# Interface changes in a nanobody against a zinc uptake regulator

The target was the zinc uptake regulator, a Fur family transcriptional regulator from Pseudomonadota.

Target sequence: MSVDIEQIIKKSREVCASAGTKLTHKRKNVLMVLLASATPLSAYEIVDRYKAQFQESLPVMSVYRMLDFLIQEKLVHKLETAGQYMSCAHIACDHQHETPQFLICDRCGSVKEVGIKKRIIEELERSIQSTGFMLAQKQLELHGVCEHCQSHPA

Starting nanobody, numbered sequentially along the chain: QVQLQESGGGLVQAGGSLRLSCAASGQTFRIVNMGWFRQAPGKEREFVALISGRNGLTYYADSVQGRFTISRDNAETTVYLQMNSLKPEDTAVYYCAADVNDYNDDSDDFDYWGQGTQVTVSS

Co-folded model of the target and the binder:
């Protein structure tokens, strides 16, 4: 895991540099906390894990500002319904990305990021718009049961 | 330079609501974040809410989550704090704050501060 993390951090710095911004030491450390987590984390959970991993406390407001930066740089995603954050699965990818959608397992809490074709999202929007409703966001958070939990019924 | 002016404070009974406003003026194009802080007598100043100038996302302290809403009017660079279901422990001076420095995210010190507006919640 540590080798993969180092390559992801290197790519993250390149993404920031090409956007004219900087992945500072503390911004990098917040990203590392998220990369090491198997599940999404709240801002307060990030504070706790940051302290455990780096032996340094951050005010939660600082974590929110760093998350806001990381989201703008598309290195982190916010899961709106849970108020939680996760690293982008595609930071180290060199291919074009579709709009990410999130598959949330109701059994174990795991979250899988998937790409859905733009045409499908546009068709969904048209169907909803015909009712007079306007979507506030195009990011879907879909609930279900992951492959592992399907294989191991409760 | 950026100047911040708060308004909307006052006395309200528990369970009531208030809406605070913060008007920014001067070099407002430089602002990257705006937020609200509060300081009760004898306590340190604490974070209440933040709204991002980058993407409009909002962030809240646990103590106010679900009761307070931060929003902004981009046309006037005014930020609002809608405070519902107010409790006596919400009594404090509320300060508006703004960041213009992209790298000032690792401290609780903002670049510009308002003078504060008193909110008093009676039981």
């Amino acid at each position: 895991m540590s080798v993969d993390i180092e390559q992801i951090i290197k790519k993250s710095r390149e993404v920031c540099a090409s956007a004219g911004t900087k992945l500072t030491h503390k911004r990098k450390n917040v990203l590392m906390v998220l990369l090491a987590s198997a599940t999404p984390l709240s801002a307060y959970e990030i504070v706790d894990r940051y302290k455990a991993q780096f032996q340094e406390s951050l005010p939660v407001m600082s974590v929110y500002r760093m998350l806001d930066f990381l989201i703008q740089e598309k290195l982190v995603h916010k899961l709106e319904t849970a108020g939680q954050y996760m690293s982008c699965a595609h930071i180290a990818c060199d291919h074009q990305h579709e709009t990410p959608q999130f598959l949330i397992c109701d059994r174990c809490g795991s979250v899988k990021e998937v790409g859905i074709k733009k045409r499908i999202i546009e068709e969904l929007e048209r169907s909803i718009q015909s009712t007079g409703f306007m979507l506030a966001q195009k990011q879907l958070e879909l609930h279900g049961v992951c492959e592992h939990c399907q294989s191991h019924p409760a | 330079q950026v100047q911040l002016q708060e308004s909307g404070g006052g006395l309200v009974q528990a369970g009531g609501s208030l809406r605070l406003s913060c008007a920014a003026s001067g070099q407002t194009f430089r602002i990257v974040n705006m937020g609200w802080f509060r300081q009760a007598p004898g306590k340190e100043r604490e974070f209440v809410a933040l709204i991002s100038g980058r993407n409009g996302l909002t962030y809240y302290a646990d103590s106010v989550q679900g009761r307070f809403t931060i929003s902004r009017d981009n046309a006037e660079t005014t930020v609002y704090l809608q405070m519902n279901s107010l409790k006596p422990e919400d009594t404090a001076v509320y300060y508006c704050a703004a960041d213009v420095n992209d790298y000032n995210d690792d401290s609780d010190d903002f670049d510009y501060w308002g003078q504060g507006t008193q909110v008093t919640v009676s039981s």

Every structure and binding outcome described here was computed, and none was measured.

## 1. p.Leu50Ile

Leu50, in the binder's CDR2, only grazed target Tyr64 and Arg65. Its replacement by isoleucine was predicted to weaken binding, so the starting design remained the parent, the best design so far.

The mutant could not be placed reliably on the target. Branching closer to the backbone may have disturbed local packing, but leucine's faint contacts did not explain the loss.

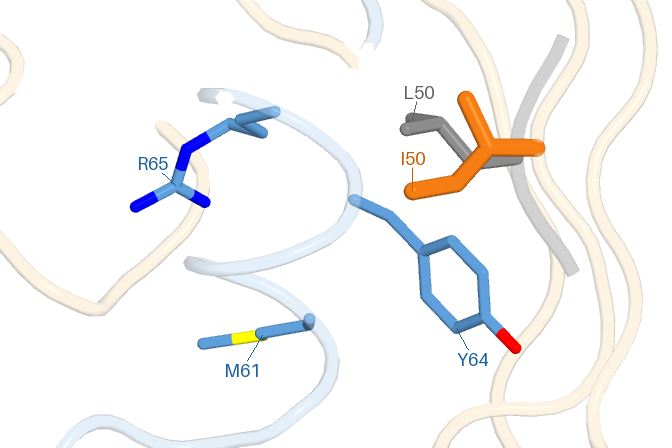
The p.Leu50Ile change, with the old side chain in gray, the new one in orange, and target Met61, Tyr64 and Arg65 in blue. The close-ups each come from a single predicted structure, whose polar contacts are dashed; only those that persist from model to model count as bonds in the text.

## 2. p.Leu57Phe

Binder Leu57, a CDR2 residue resting against target Ile71, became phenylalanine. Relative to the parent, predicted complex formation seemed unaffected, and the change was not kept.

The ring lay against the same isoleucine, suggesting that either hydrophobic side chain could cover this spot.

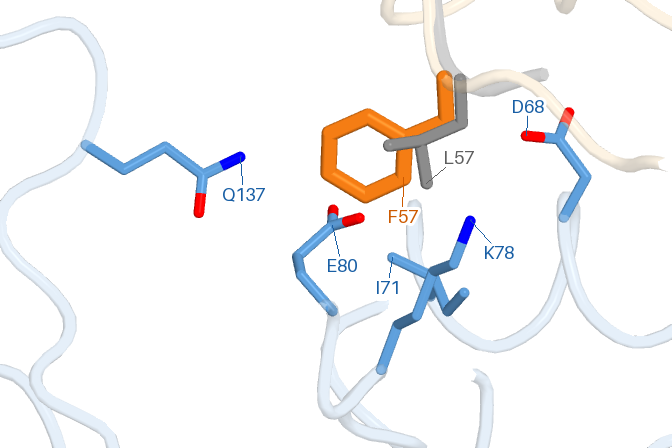
The p.Leu57Phe change beside target Asp68, Ile71 and Lys78.

## 3. p.Tyr59Asp/p.Asp108Phe

Binder Tyr59, in CDR2, packed against target Tyr64, Asp68 and Tyr85 and hydrogen-bonded to Asp68. Asp108, in CDR3, brushed target Met61, Ser62 and Arg65. The calculation placed the mutant far below the parent, and it was discarded.

No dependable binding arrangement emerged. Aspartate at 59 probably sacrificed ring packing and brought a like charge toward target Asp68, although the changes were not separated.

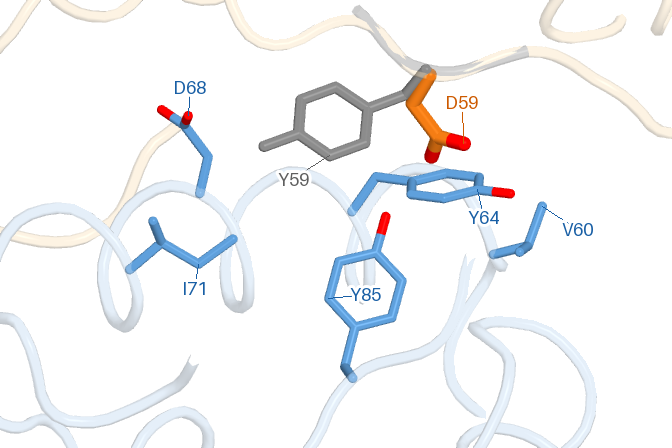
The p.Tyr59Asp change, superimposed on the parent's pose, with target Tyr64, Asp68 and Tyr85.

## 4. p.Phe110Tyr

Phe110, in the binder's CDR3, lay against target Met61 and Arg65. Tyrosine here was expected to weaken binding, and phenylalanine was retained.

The modelled complex was too uncertain to show new contacts. Tyrosine adds only a hydroxyl, which may have lacked room or a hydrogen-bonding partner.

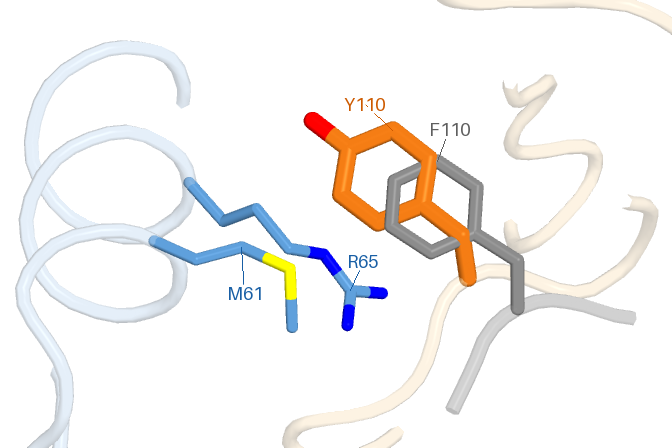
The p.Phe110Tyr change beside target Met61 and Arg65.

## 5. p.Ser52His/p.Ser107Asn

Binder Ser52, in CDR2, hydrogen-bonded to target Asp68, while Ser107, in CDR3, made backbone hydrogen bonds to target Ser62 and Arg65. Compared with the parent, the pair seemed to strongly disfavor the modelled complex and was dropped.

The mutant's placement was unresolved. Histidine may have been too bulky for the serine's site, but asparagine could also have distorted CDR3.

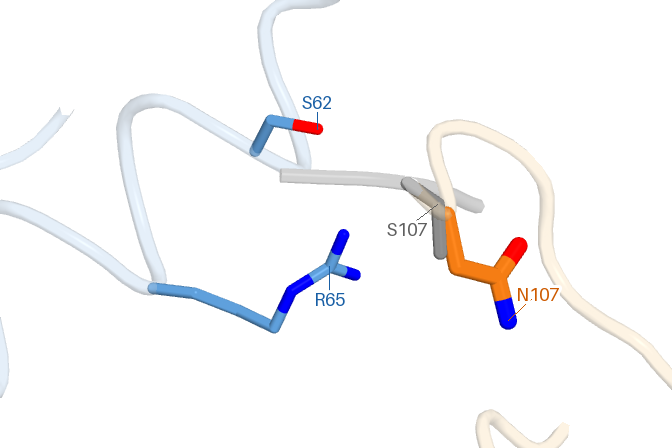
The p.Ser107Asn change beside target Ser62 and Arg65.

## 6. p.Arg54Leu

Binder Arg54, in CDR2, formed a salt bridge with target Asp68 and packed against Phe69 and Gln72, but also lay near the target's like-charged Arg27. The prediction put the leucine mutant about level with the parent, so arginine stayed.

Leucine only skimmed target Asp68 and Gln72. In CDR3, Asp106 and Asp108 gained polar contacts with target Lys26, and Asp108 with Ser62, while Asn104 and Asp105 lost contacts around target Ser62 and Arg65. These shifts and the relief of repulsion may have offset the missing salt bridge.

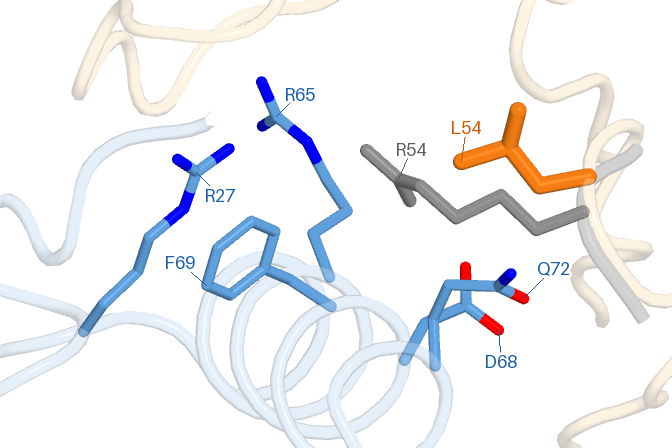
The p.Arg54Leu change among target Arg27, Asp68, Phe69 and Gln72.

## 7. p.Asp99Gln/p.Asp102Trp

In the binder's CDR3, Asp99 formed a salt bridge with target Arg65, and Asp102 held target Arg27 through a salt bridge and a backbone hydrogen bond. Replacing both was predicted to weaken binding, and the parent stood.

No trustworthy complex was obtained. Each change removed a negative charge facing an arginine, a plausible cost that could not be apportioned between them.

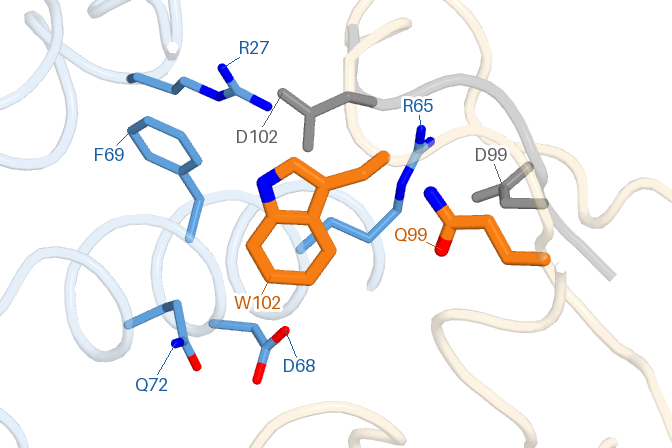
The p.Asp99Gln/p.Asp102Trp changes with target Arg27 and Arg65.

## 8. p.Asn55Arg/p.Tyr103Gln

Binder Asn55, in CDR2, hydrogen-bonded to target Asp68, and Tyr103, in CDR3, leaned on target Lys22 and Thr24. Relative to the parent, the changes appeared to disfavor computed complex formation, and neither was kept.

The new contacts were uncertain. A long arginine may have been unable to reproduce asparagine's close hydrogen bond, and the effect of losing the tyrosine ring was unknown.

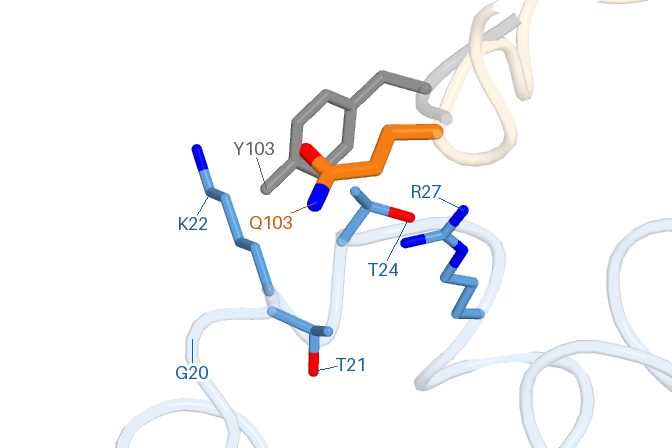
The p.Tyr103Gln change near target Lys22, Thr24 and Arg27.

## 9. p.Tyr59Asp/p.Phe110Met

This mutant replaced binder Tyr59, which contacted target Tyr64, Asp68 and Tyr85, and binder Phe110, which covered target Met61 and Arg65. It was computed to rank far below the parent and was rejected.

The nanobody found no convincing position. Both mutants carrying Asp59 had fallen steeply, which cast suspicion on that change without isolating it.

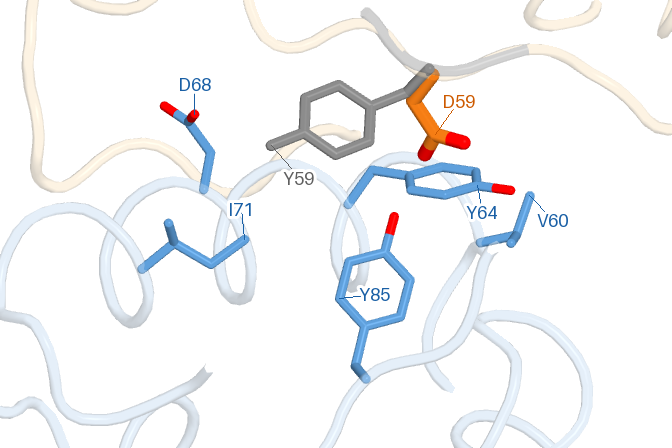
The p.Tyr59Asp change, overlaid on the parent's pose, near target Tyr64, Asp68 and Tyr85.

## 10. p.Asn33Phe

Asn33, in the binder's CDR1, scarcely reached target Arg65 and Asp68. Phenylalanine here was expected to strengthen binding, and this mutant became the parent.

The ring packed against both of these helix residues, probably filling space that asparagine had left open. Even charged side chains have methylene groups on which a ring can rest.

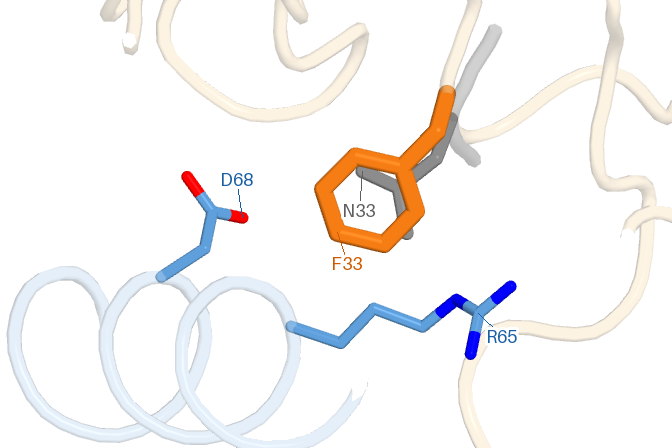
The p.Asn33Phe change beside target Arg65 and Asp68.

## 11. p.Tyr59Asn

Binder Tyr59, still packed among target Tyr64, Asp68 and Tyr85 and hydrogen-bonded to Asp68, became asparagine. Against the new parent, the change seemed to strongly disfavor predicted complex formation and was discarded.

Asn59 touched target Tyr64 and hydrogen-bonded to Tyr85 but no longer engaged Asp68. Binder Leu50 gained packing on target Tyr64, whereas binder Leu57 left target Ile71 and binder Asp105 lost its salt bridge to target Arg27. A short amide apparently could not supply tyrosine's reach and surface.

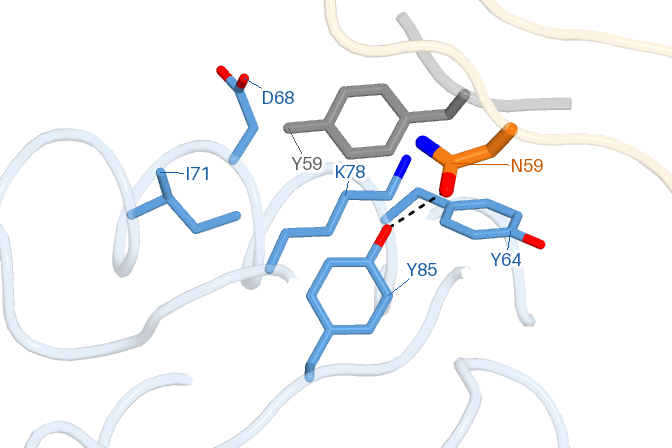
The p.Tyr59Asn change among target Tyr64, Asp68, Ile71 and Tyr85.

## 12. p.Tyr59His

The same binder tyrosine, spanning target Tyr64, Asp68 and Tyr85, was changed to histidine. The calculation placed this mutant below the parent, and tyrosine stayed.

His59 packed against target Tyr64 and Tyr85 and hydrogen-bonded to the latter, but missed Asp68. Binder Gln65 gained packing on target Ala82 and Gly83, while binder Asn55, Asp106 and Ser107 lost contacts. The milder penalty than with asparagine suggested that a ring helped, but that reaching target Asp68 also mattered.

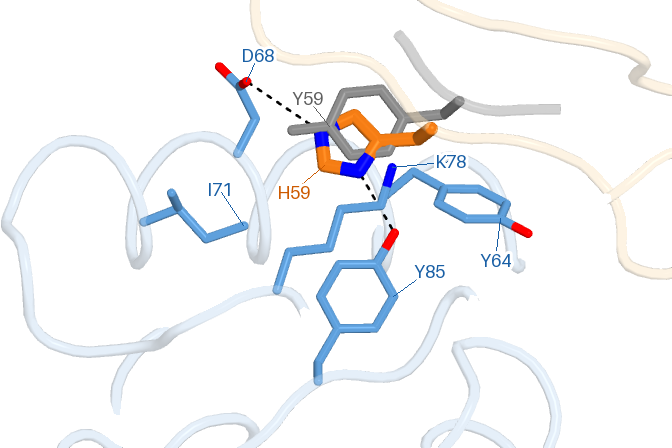
The p.Tyr59His change among target Tyr64, Asp68 and Tyr85.

## 13. p.Asn55Met/p.Asp106Ile

In this parent, binder Asn55 hydrogen-bonded to target Asp68 and Gln72, and Asp106, in CDR3, packed against target Lys26 and formed a salt bridge with it. The double change was predicted to weaken binding and was not carried forward.

Met55 merely rested on target Gln72, and Ile106 grazed target Ser62. Both hydrophobic replacements gave up polar interactions, so either could have been responsible.

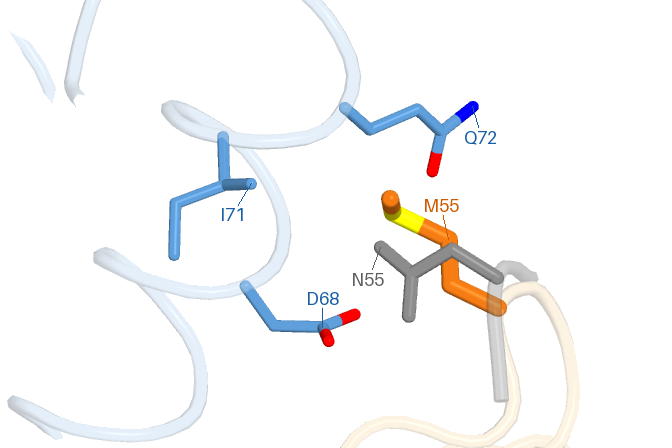
The p.Asn55Met change near target Asp68, Ile71 and Gln72.

## 14. p.Leu50Glu/p.Asn55Tyr

Binder Leu50 now lay against target Met61, while binder Asn55 bonded to target Asp68 and Gln72. Relative to the parent, modelled complex formation appeared far less favorable, and the mutant was dropped.

Its binding geometry could not be established. Glutamate may have buried a charge beside the methionine, and tyrosine may have crowded the target helix.

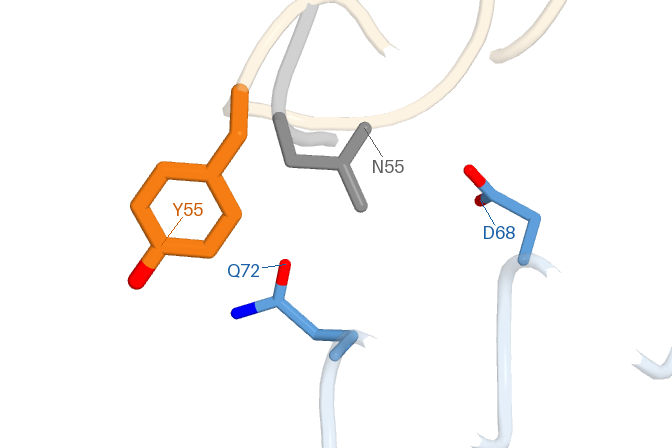
The p.Asn55Tyr change, superimposed on the parent's pose, with target Asp68 and Gln72.

## 15. p.Asn55Arg

Binder Asn55, the hydrogen-bonding partner of target Asp68 and Gln72, was changed to arginine on its own. The prediction ranked the mutant below the parent, which was retained.

Arg55 packed against target Gln72 without those hydrogen bonds and approached the positive charge of target Lys74. Binder Arg54 also lost its salt bridge to target Asp68, and binder Asp106 its packing on target Lys26. Both length and charge probably counted against arginine.

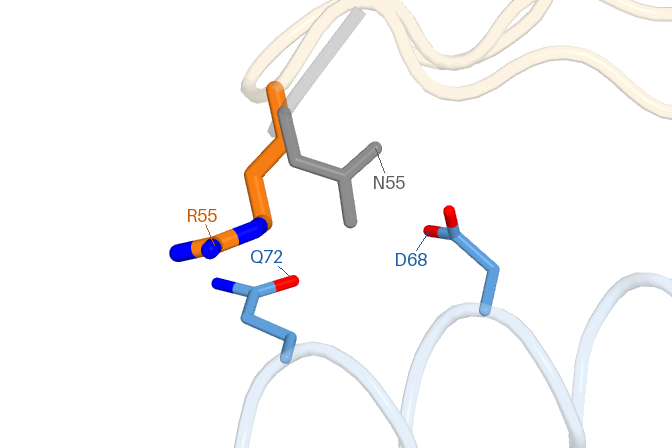
The p.Asn55Arg change beside target Asp68 and Gln72.

## 16. p.Asn55Thr/p.Tyr103Asp

Binder Asn55 bonded to target Asp68 and Gln72, whereas binder Tyr103 by now only brushed target Arg27. Together, the changes were expected to strengthen binding, and the mutant became the parent.

Thr55 kept a hydrogen bond to target Asp68 and packed against it and Gln72. Neighboring Arg54 gained packing on target Asp68 and Phe69 and a hydrogen bond to the backbone of target Arg65, although binder Ser107 lost its backbone bond to target Ser62. Asp103 hardly touched target Arg27. Compact threonine may have fitted the helix better, and aspartate may have attracted the basic surface from a distance, but neither was tested alone.

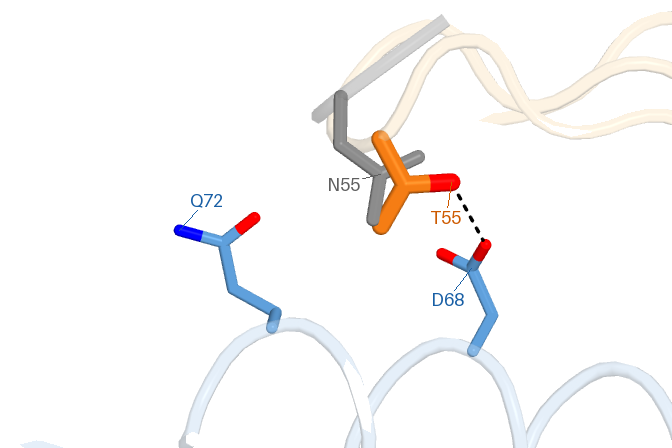
The p.Asn55Thr change beside target Asp68 and Gln72.

## 17. p.Asp105Ala/p.Ser107Asp

In the binder's CDR3, Asp105 formed a salt bridge with target Arg27 and packed against Arg65 and Met66, while binder Ser107 made a backbone hydrogen bond to target Arg65. The calculation placed the mutant above the parent, and both changes were adopted.

Ala105 only skimmed target Thr24, Arg27 and Met66, and Asp107 preserved the backbone bond. Binder Asp106 gained a hydrogen bond to target Thr24 and a backbone bond to target Lys26, with which binder Asp108 formed a salt bridge. Binder Leu57 lost packing on target Lys78. The pair shifted a negative charge along CDR3 and perhaps let the loop settle more favorably around Lys26.

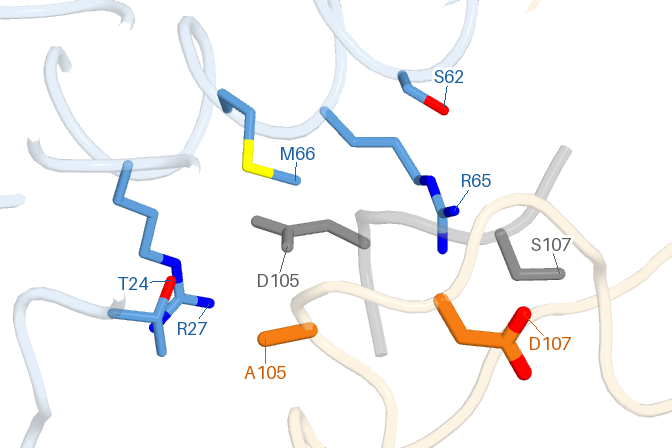
The p.Asp105Ala/p.Ser107Asp changes with target Thr24, Arg27, Ser62, Arg65 and Met66.

## 18. p.Ser52Tyr/p.Asp106Glu

Binder Ser52 hydrogen-bonded to target Asp68. Binder Asp106 bonded to target Thr24 and held Lys26 through packing and a backbone hydrogen bond. Relative to the parent, the changes seemed to strongly disfavor the predicted complex and were rejected.

No reliable structure resulted. As with histidine earlier, a large ring at 52 may not have fitted, although glutamate's extra length could also have upset the contacts at 106.

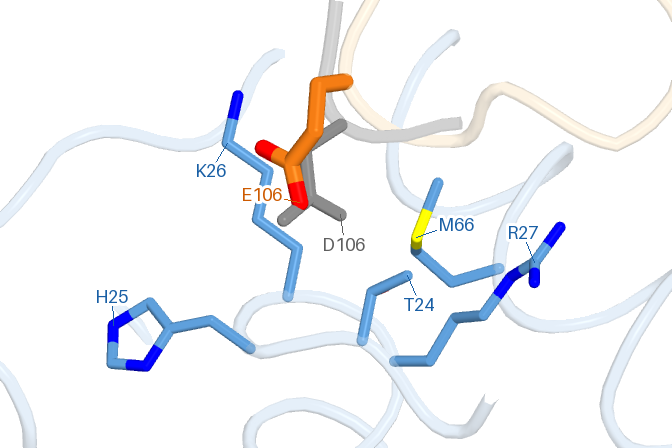
The p.Asp106Glu change near target Thr24, Lys26 and Arg27.

## The final design and the target's preferences

The best design was mutant 17, carrying p.Asn33Phe/p.Asn55Thr/p.Tyr103Asp/p.Asp105Ala/p.Ser107Asp. It was predicted to bind far better than the starting nanobody, and its interface was modelled with confidence.

Final sequence: QVQLQESGGGLVQAGGSLRLSCAASGQTFRIVFMGWFRQAPGKEREFVALISGRTGLTYYADSVQGRFTISRDNAETTVYLQMNSLKPEDTAVYYCAADVNDDNADDDDFDYWGQGTQVTVSS

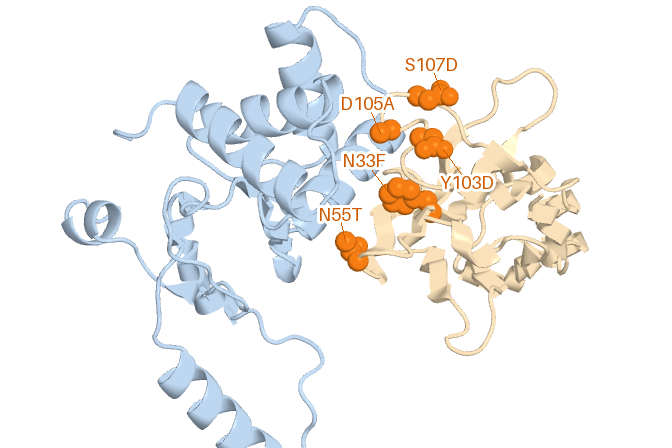
The final complex, with the target in pale blue, the binder in pale orange and the side chains that differ from the start as orange spheres.

The predictions favored aromatic cover for the target's helical surface from Val60 to Asp68. Binder framework residues Phe37 and Phe47, together with Phe110, gathered around target Met61, and binder Phe33, the only gain traced to a single change, covered target Arg65 and Asp68. Binder Tyr59 combined ring packing with a hydrogen bond to target Asp68, and every mutant lacking it fared worse. Binder position 57 accepted either leucine or phenylalanine against target Ile71.

Near target Asp68, the models favored small hydrogen-bonding side chains, serine at binder position 52 and threonine at 55, while position 54 tolerated leucine in place of arginine. They also favored an acidic CDR3, with Asp99 facing target Arg65, Asp102 facing target Arg27, and Asp106 and Asp108 facing target Lys26. Placement of charge appeared to matter, since the salt bridge from binder position 105 was dispensable when aspartate entered at 107.

The predictions argued against isoleucine at binder position 50, arginine at 55, replacement of Tyr59 and an added hydroxyl at 110. Less directly, because the evidence came from paired changes, they discouraged charge at 50, bulky residues at 52 or 55, and loss of the aspartates at 99, 102 and 106.